The target is a Mov34/MPN/PAD-1 family protein from Pseudomonas.

Target sequence: MCQEIVFSWFDGQTRYVLIDQAPWSFLNSNAQFQSNSNEAGGILLGYRAGANIHIISATGPLPGDRRSRISFDRLDPGHQIAASEAWATSGGRIDYIGDWHTHPQRVPTPSSKDYLEWKKLIASVHALHLFAIVGTSQVRIWLSSELDRKIVPAFRT

Starting minibinder: SMVKMSDELLQAIIDTIEMLLKSDLVIPRYKKAFKEYLVVFKEAKKRGEAERSSVYTIQAYFLLVQDMDPSGRGVAVANKIHDFLQANQ

The predicted pose of the binder on its target:
Amino acid sequence: MCQEIVFSWFDGQTRYVLIDQAPWSFLNSNAQFQSNSNEAGGILLGYRAGANIHIISATGPLPGDRRSRISFDRLDPGHQIAASEAWATSGGRIDYIGDWHTHPQRVPTPSSKDYLEWKKLIASVHALHLFAIVGTSQVRIWLSSELDRKIVPAFRT
Amino acid sequence: SMVKMSDELLQAIIDTIEMLLKSDLVIPRYKKAFKEYLVVFKEAKKRGEAERSSVYTIQAYFLLVQDMDPSGRGVAVANKIHDFLQANQ
């Protein structure tokens, strides 16, 4: 099955994010192609091997989440429950890796609000964290540096 | 896009995949991937070339299994792949 998506980023050395086809297709299926669509979002689950990441699943919008055309607030407890269940049933191998949401832009850019929320997540999650924004033509990814906690872009290989 | 690769590097990739498939330490998810990529790289060796995406992907898998590979051969070959890709931009 030669359909994985690979991103690379630099954090003292080249690091990789590998994304399975199923979560990749799911993220892209949520893209905001209609101008009146609300933002979608959720969490990303996967394996860690140091700073190398393998995304194997994603959650999507749930009824308790707060959504608008320009924001996604992940409030529903179902996201946390999914992460806890994956952790428990995998013997601790599958972890909460990151967050994703959509933008209606073809090539998405993070807003000032996105950066503020990402900084809060980085402060509360002591491990490397991944942020994905799904645009209508492209998915962009950033990661929190293990060296200095800065937000570093990844690029598709 | 296709990238031309030395017989030596392609054989190193194949040998490393075969080693990891024999390991009791490598979890089933990665064994599944290695079974698929063994076919890909055996075909690549016949042609002397591989899809660039496959080369990046196998490098990523070798890094992802580093804690399941006490020999360190996966990481060593991943580093050779890195050097190759840098030289062949």

Every structure and binding effect described here is a computed prediction, not a measurement.

What does the binder change Leu64→Phe do to affinity? It sharply reduces predicted affinity. Leu64, on helix 3, rests against target Leu18, Asn52, Ile53 and His54. Phenylalanine keeps these neighbors and adds Tyr16, but binder Arg29 and Tyr37 lose their polar bonds to target Glu4. The larger ring may disturb the surrounding fit.

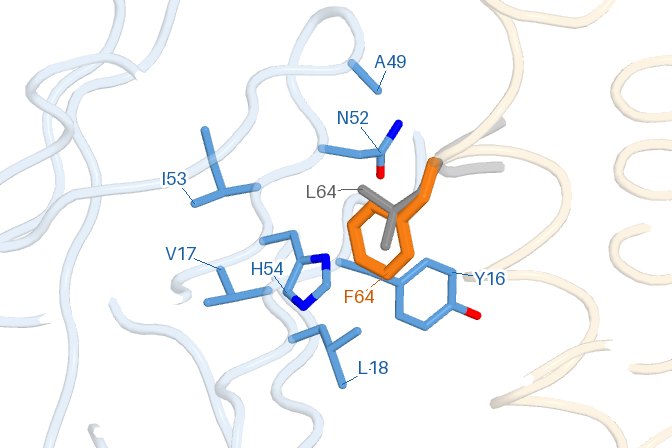
Leu64→Phe, with the old side chain gray, the new one orange, and target residues including Leu18 and His54 blue. Here and below, any dashes link polar atoms that lie close in one sampled model; some don't hold up in repeat predictions, and the text doesn't count them.

Do Tyr30→Trp, Tyr61→Asn and Leu63→Phe together raise, lower or preserve binding? They greatly lower predicted binding. In the baseline, the two tyrosines hydrogen-bond to target His54 and Glu4, respectively, while Leu63 touches target Tyr16 and Asn52. The variant cannot be placed reliably, and no single change can be blamed.

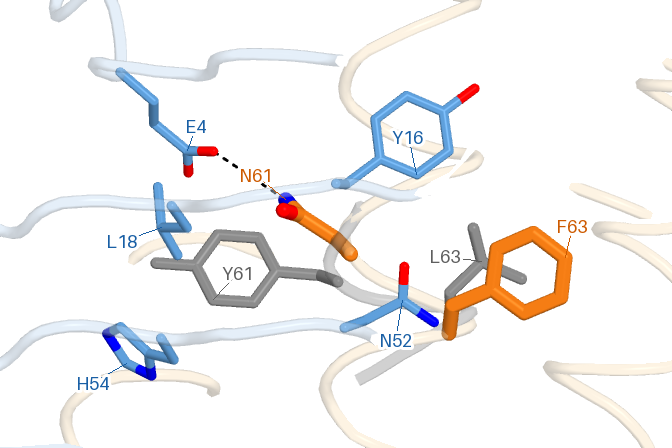
Leu63→Phe and Tyr61→Asn near target Glu4, Tyr16 and Asn52.

Does combining Tyr37→Phe, Tyr56→Leu and Leu64→Gln impair binding? Yes, modelled binding is badly impaired, and the pose becomes uncertain. Position 37 loses the hydroxyl that bonded to target Glu4, position 56 loses its ring beside target Tyr16 and Thr157, and position 64 turns polar. Any of these could matter.

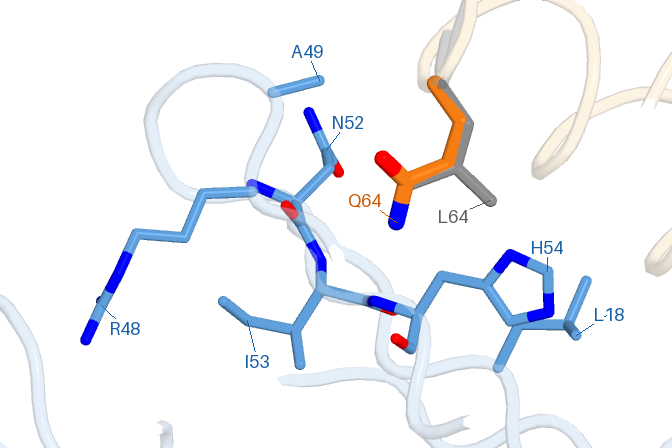
Leu64→Gln, overlaid on the earlier pose, near target Leu18, Ile53 and His54.

True or false: Glu36→Met, Tyr37→Glu and Gln66→Phe would cost some binding? True, the predicted loss is large, with no dependable pose. On helix 2, Glu36 touched target Met1, and Tyr37 met target Cys2 and Glu4. A glutamate at 37 might repel Glu4, though its effect is not isolated.

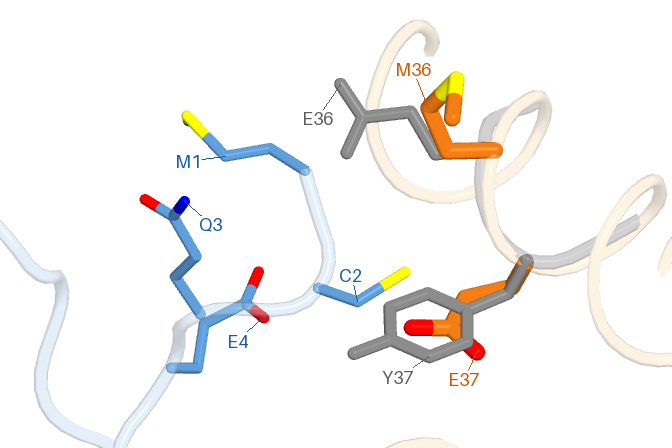
Glu36→Met and Tyr37→Glu, overlaid on the earlier pose, beside target Met1 through Glu4.

Is Ala60→Val positive, negative or null for affinity? Positive, by prediction. Alanine on helix 3 touched only target Tyr16, while valine also reaches Leu18, plausibly filling spare hydrophobic space. Binder Gln66 also gains a hydrogen bond to the backbone of target Ala49. This variant becomes the baseline.

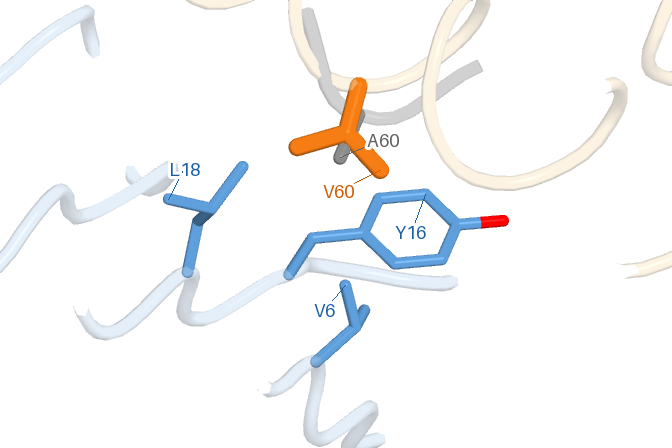
Ala60→Val among target Val6, Tyr16 and Leu18.

So if I introduce Tyr37→Arg, Tyr61→Arg and Leu64→Phe, does binding go down? Yes, computed binding drops steeply. Both tyrosines hydrogen-bonded to target Glu4. Arginines could in principle pair with that acid, but no trustworthy pose emerges, and Phe64 was already unfavorable alone.

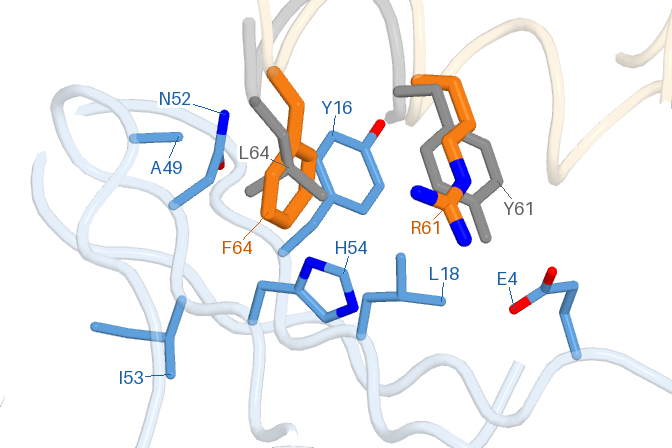
Leu64→Phe and Tyr61→Arg near target Glu4, Leu18 and His54.

What happens to affinity with Gln66→Trp? Predicted affinity falls. Tryptophan still touches target Ala49 but gives up the backbone hydrogen bond, and binder Leu64 loses contact with target Ile53. The bulky ring may sit awkwardly on this part of helix 3.

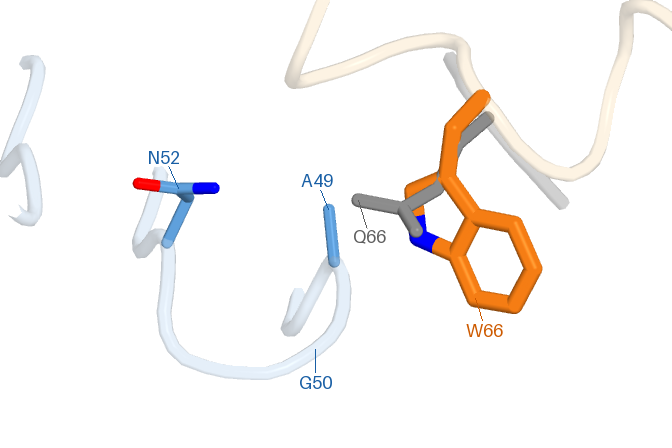
Gln66→Trp beside target Ala49, Gly50 and Asn52.

Does Ala12→Ser raise, lower or preserve binding? It roughly preserves predicted binding. Neither side chain makes lasting contact with the target from this spot on helix 1. Binder Tyr37 and Tyr56 pick up some packing without a clear benefit, so the baseline keeps alanine.

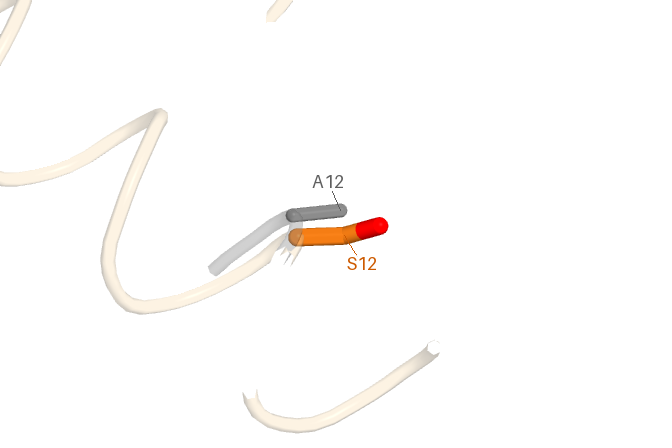
Ala12→Ser, with no target residue close enough to show.

Do Thr57→Ile, Val60→Leu and Leu63→Gln impair binding? Yes, modelled binding is weaker. Ile57 leans on target Glu4, Leu60 swaps target Leu18 for Val6, and Gln63 trades packing against target Tyr16 for a hydrogen bond to Asn52. Binder Gln59 also lets go of Tyr16, so poorer coverage of that ring may be the cost.

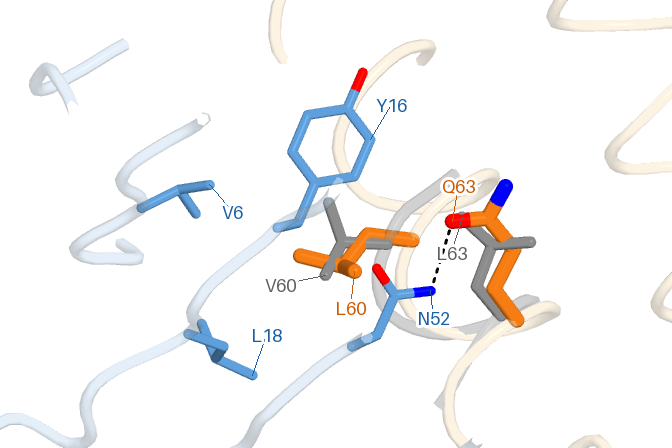
Val60→Leu and Leu63→Gln near target Val6, Tyr16, Leu18 and Asn52.

True or false: Tyr37→Glu, Leu63→Phe and Leu64→Phe would weaken binding? True, much of the predicted binding is lost. Glu37 abandons target Cys2 and Glu4, Phe63 stays on target Tyr16, and Phe64 adds target Tyr16 and Ala49. The binder shifts, parting its Ile27 from target Arg93. More contacts at one position need not mean a better fit.

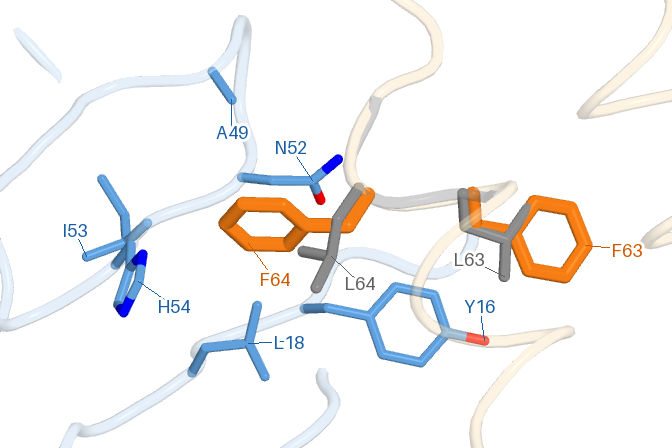
Leu64→Phe and Leu63→Phe near target Tyr16, Leu18 and Asn52, with the old binder overlaid on the new pose.

Would you rate His82→Ser as positive, negative or null? Null, most likely, as predicted affinity hardly moves. In this baseline, His82 on helix 4 only grazes target Thr14 and Tyr16, so there seems little to lose when serine falls short of them. Histidine stays.

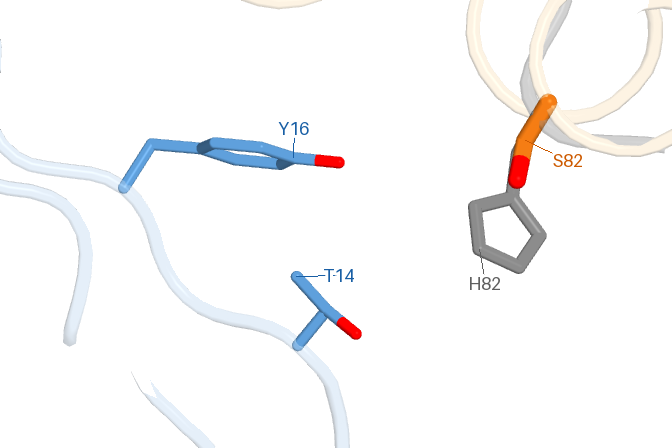
His82→Ser near target Thr14 and Tyr16.

If I introduce Gln59→Ile, Tyr61→Lys and Leu63→Met, does binding go down? Yes, predicted binding plunges. Lys61 forms a salt bridge with target Glu4 but lacks the tyrosine's packing against Leu18. Ile59 and Met63 still touch target Tyr16, though the hydrogen bond from position 59 is gone. The new charge pair apparently cannot cover the combined losses.

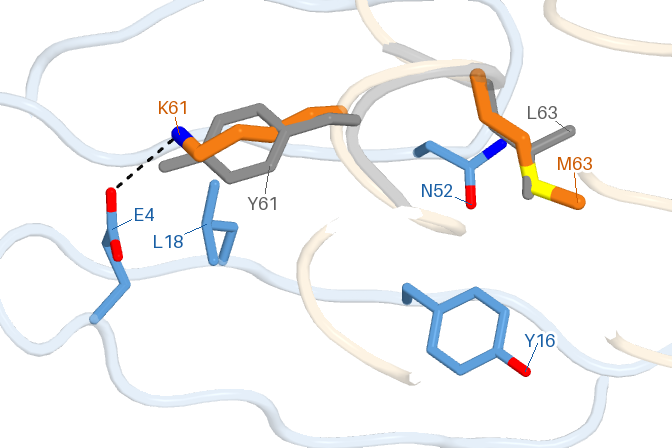
Tyr61→Lys and Leu63→Met near target Glu4, Tyr16 and Leu18.

What does Gln66→Met do to affinity? It raises predicted affinity. Like tryptophan, methionine touches target Ala49 without the hydrogen bond, which suggests that a slim, flexible shape matters more than that bond. Binder Arg29 also moves from target His54 to Tyr47 and Ile56. Met66 joins Val60 in the baseline.

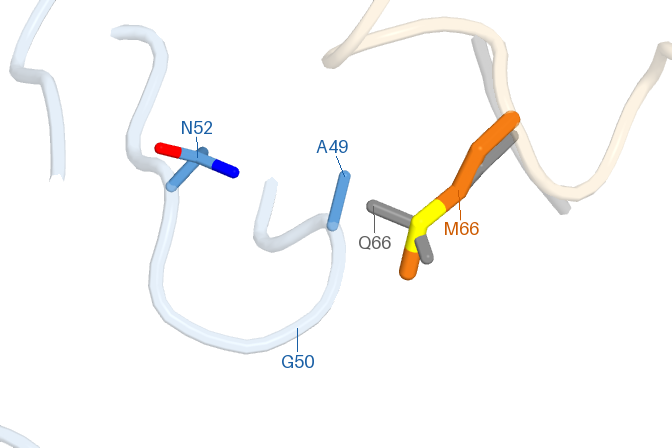
Gln66→Met beside target Ala49, Gly50 and Asn52.

Will Val60→Tyr raise, lower or preserve binding? It lowers computed binding drastically. Valine nestles against target Val6 and Tyr16, where a tyrosine ring is probably too large. The variant has no reliable pose in which to check that.

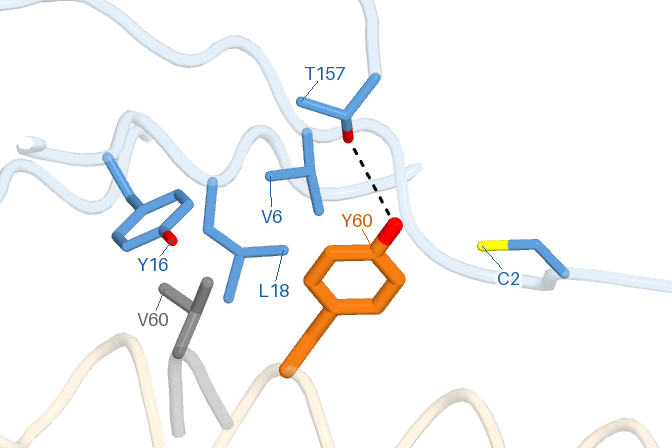
Val60→Tyr among target Val6, Tyr16 and Leu18.

Does Leu64→Ser impair binding? Yes, the predicted damage is severe. Leucine's packing against target Leu18, Asn52, Ile53 and His54 dwindles to glancing contact. With serine apparently too small and polar, and phenylalanine too bulky, this site seems to need a closely matched hydrophobic group.

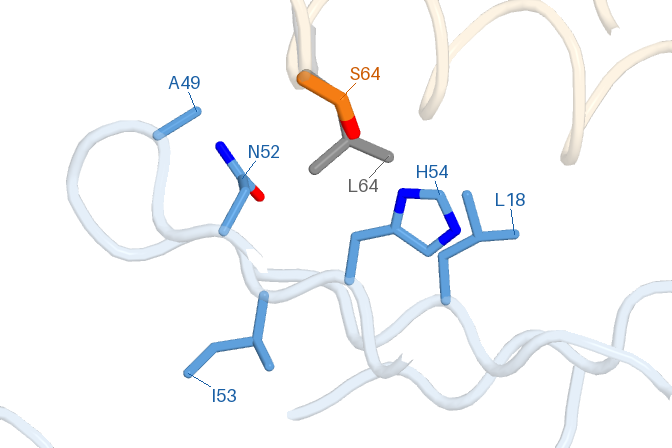
Leu64→Ser near target Leu18, Asn52, Ile53 and His54.

True or false: Gln59→Leu, Val77→Ala and Ala78→Gly would cost some binding? False, the binder is predicted to gain. Leu59 lies against target Tyr16 without glutamine's hydrogen bond, and binder Tyr30, Tyr56 and Tyr61 add packing. Positions 77 and 78, on helix 4, have no lasting target contact but could act indirectly, so the credit cannot be divided. All three changes enter the baseline.

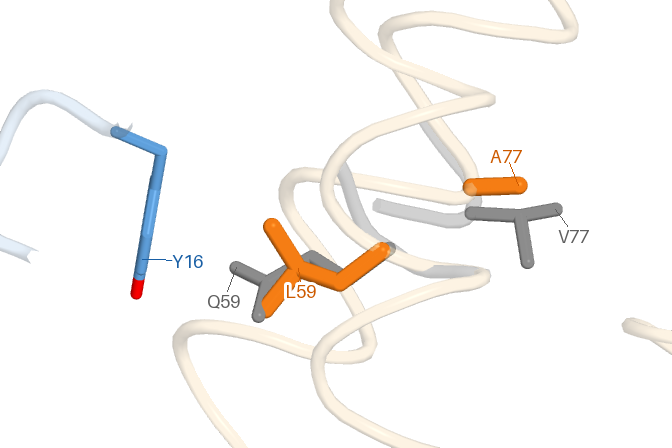
Gln59→Leu and Val77→Ala, shown with target Tyr16.

So if I introduce Leu63→Lys, does binding go down? Yes, modelled binding drops. Lysine still meets target Tyr16 and Asn52, but binder Met66 loses target Ala49, and binder His82 loses target Thr14 and Tyr16. A charged tip may suit this packing site less well than leucine does.

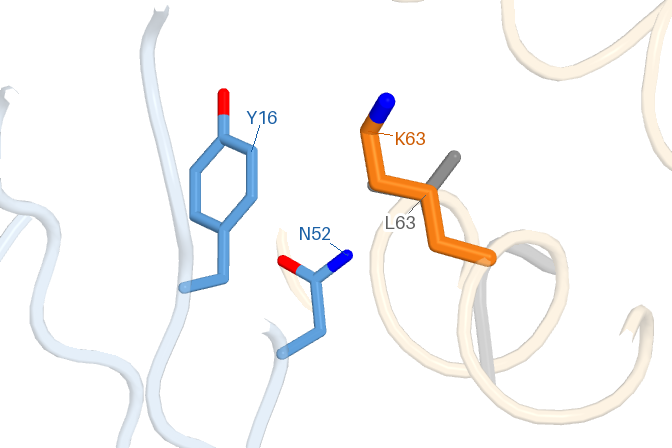
Leu63→Lys beside target Tyr16 and Asn52.

Is the combination of Ser1→Asn, Tyr37→Leu and Val39→Lys positive, negative or null? About null for predicted affinity. Positions 1 and 39 make no steady contact with the target. Leu37 keeps target Cys2 but releases Glu4, hinting that the tyrosine's hydrogen bond is dispensable here. The baseline is unchanged.

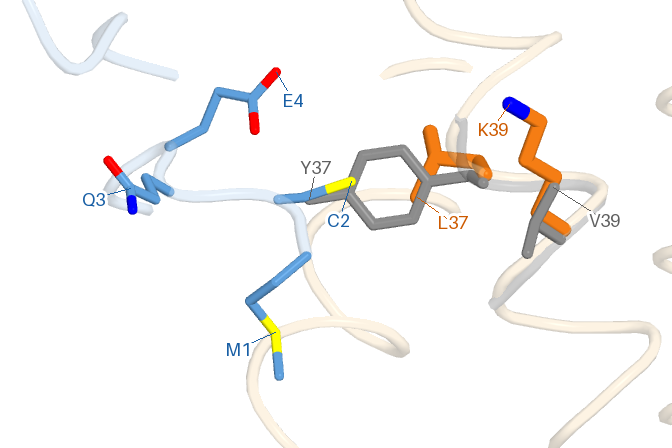
Tyr37→Leu and Val39→Lys, shown with target Met1 through Glu4.

The best design overall carries Gln59→Leu, Ala60→Val, Gln66→Met, Val77→Ala and Ala78→Gly, and is predicted to bind far better than the starting design.

Final sequence: SMVKMSDELLQAIIDTIEMLLKSDLVIPRYKKAFKEYLVVFKEAKKRGEAERSSVYTILVYFLLVMDMDPSGRGVAAGNKIHDFLQANQ

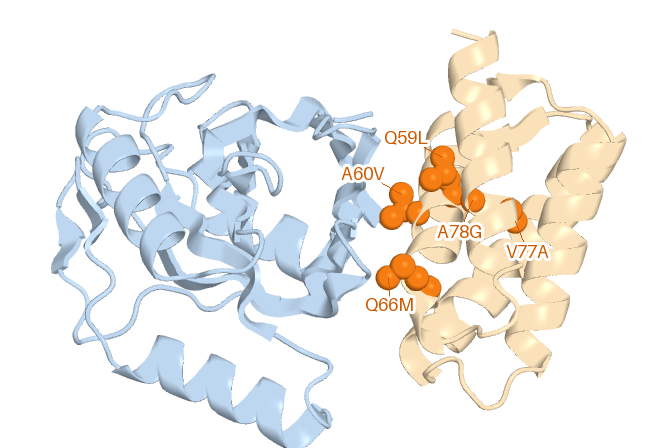
The final complex, with the target pale blue, the binder pale orange, and side chains that differ from the start as orange spheres.

Against this target, the predictions favor a closely fitted, mostly hydrophobic face on binder helix 3, covering target Val6, Tyr16, Leu18 and Asn52 through His54. Single changes give the clearest preferences: leucine at 64, compact valine at 60, leucine over lysine at 63, and flexible methionine at 66 beside target Ala49. Leucine at 59 is supported only as part of a group.

Around that face, the favored design keeps polar links from binder Tyr61 to target Glu4, binder Tyr30 to target His54, and binder Arg29 to target Asp20 and Tyr47, although none of these positions was changed alone. Binder position 37 appears to accept tyrosine or leucine against target Cys2.

The predictions argue against large rings at 60, 64 and 66, a small polar residue at 64, and a positive charge at 63. Charged residues at 37 or 61 also deserve caution, since every combination containing one fares far worse.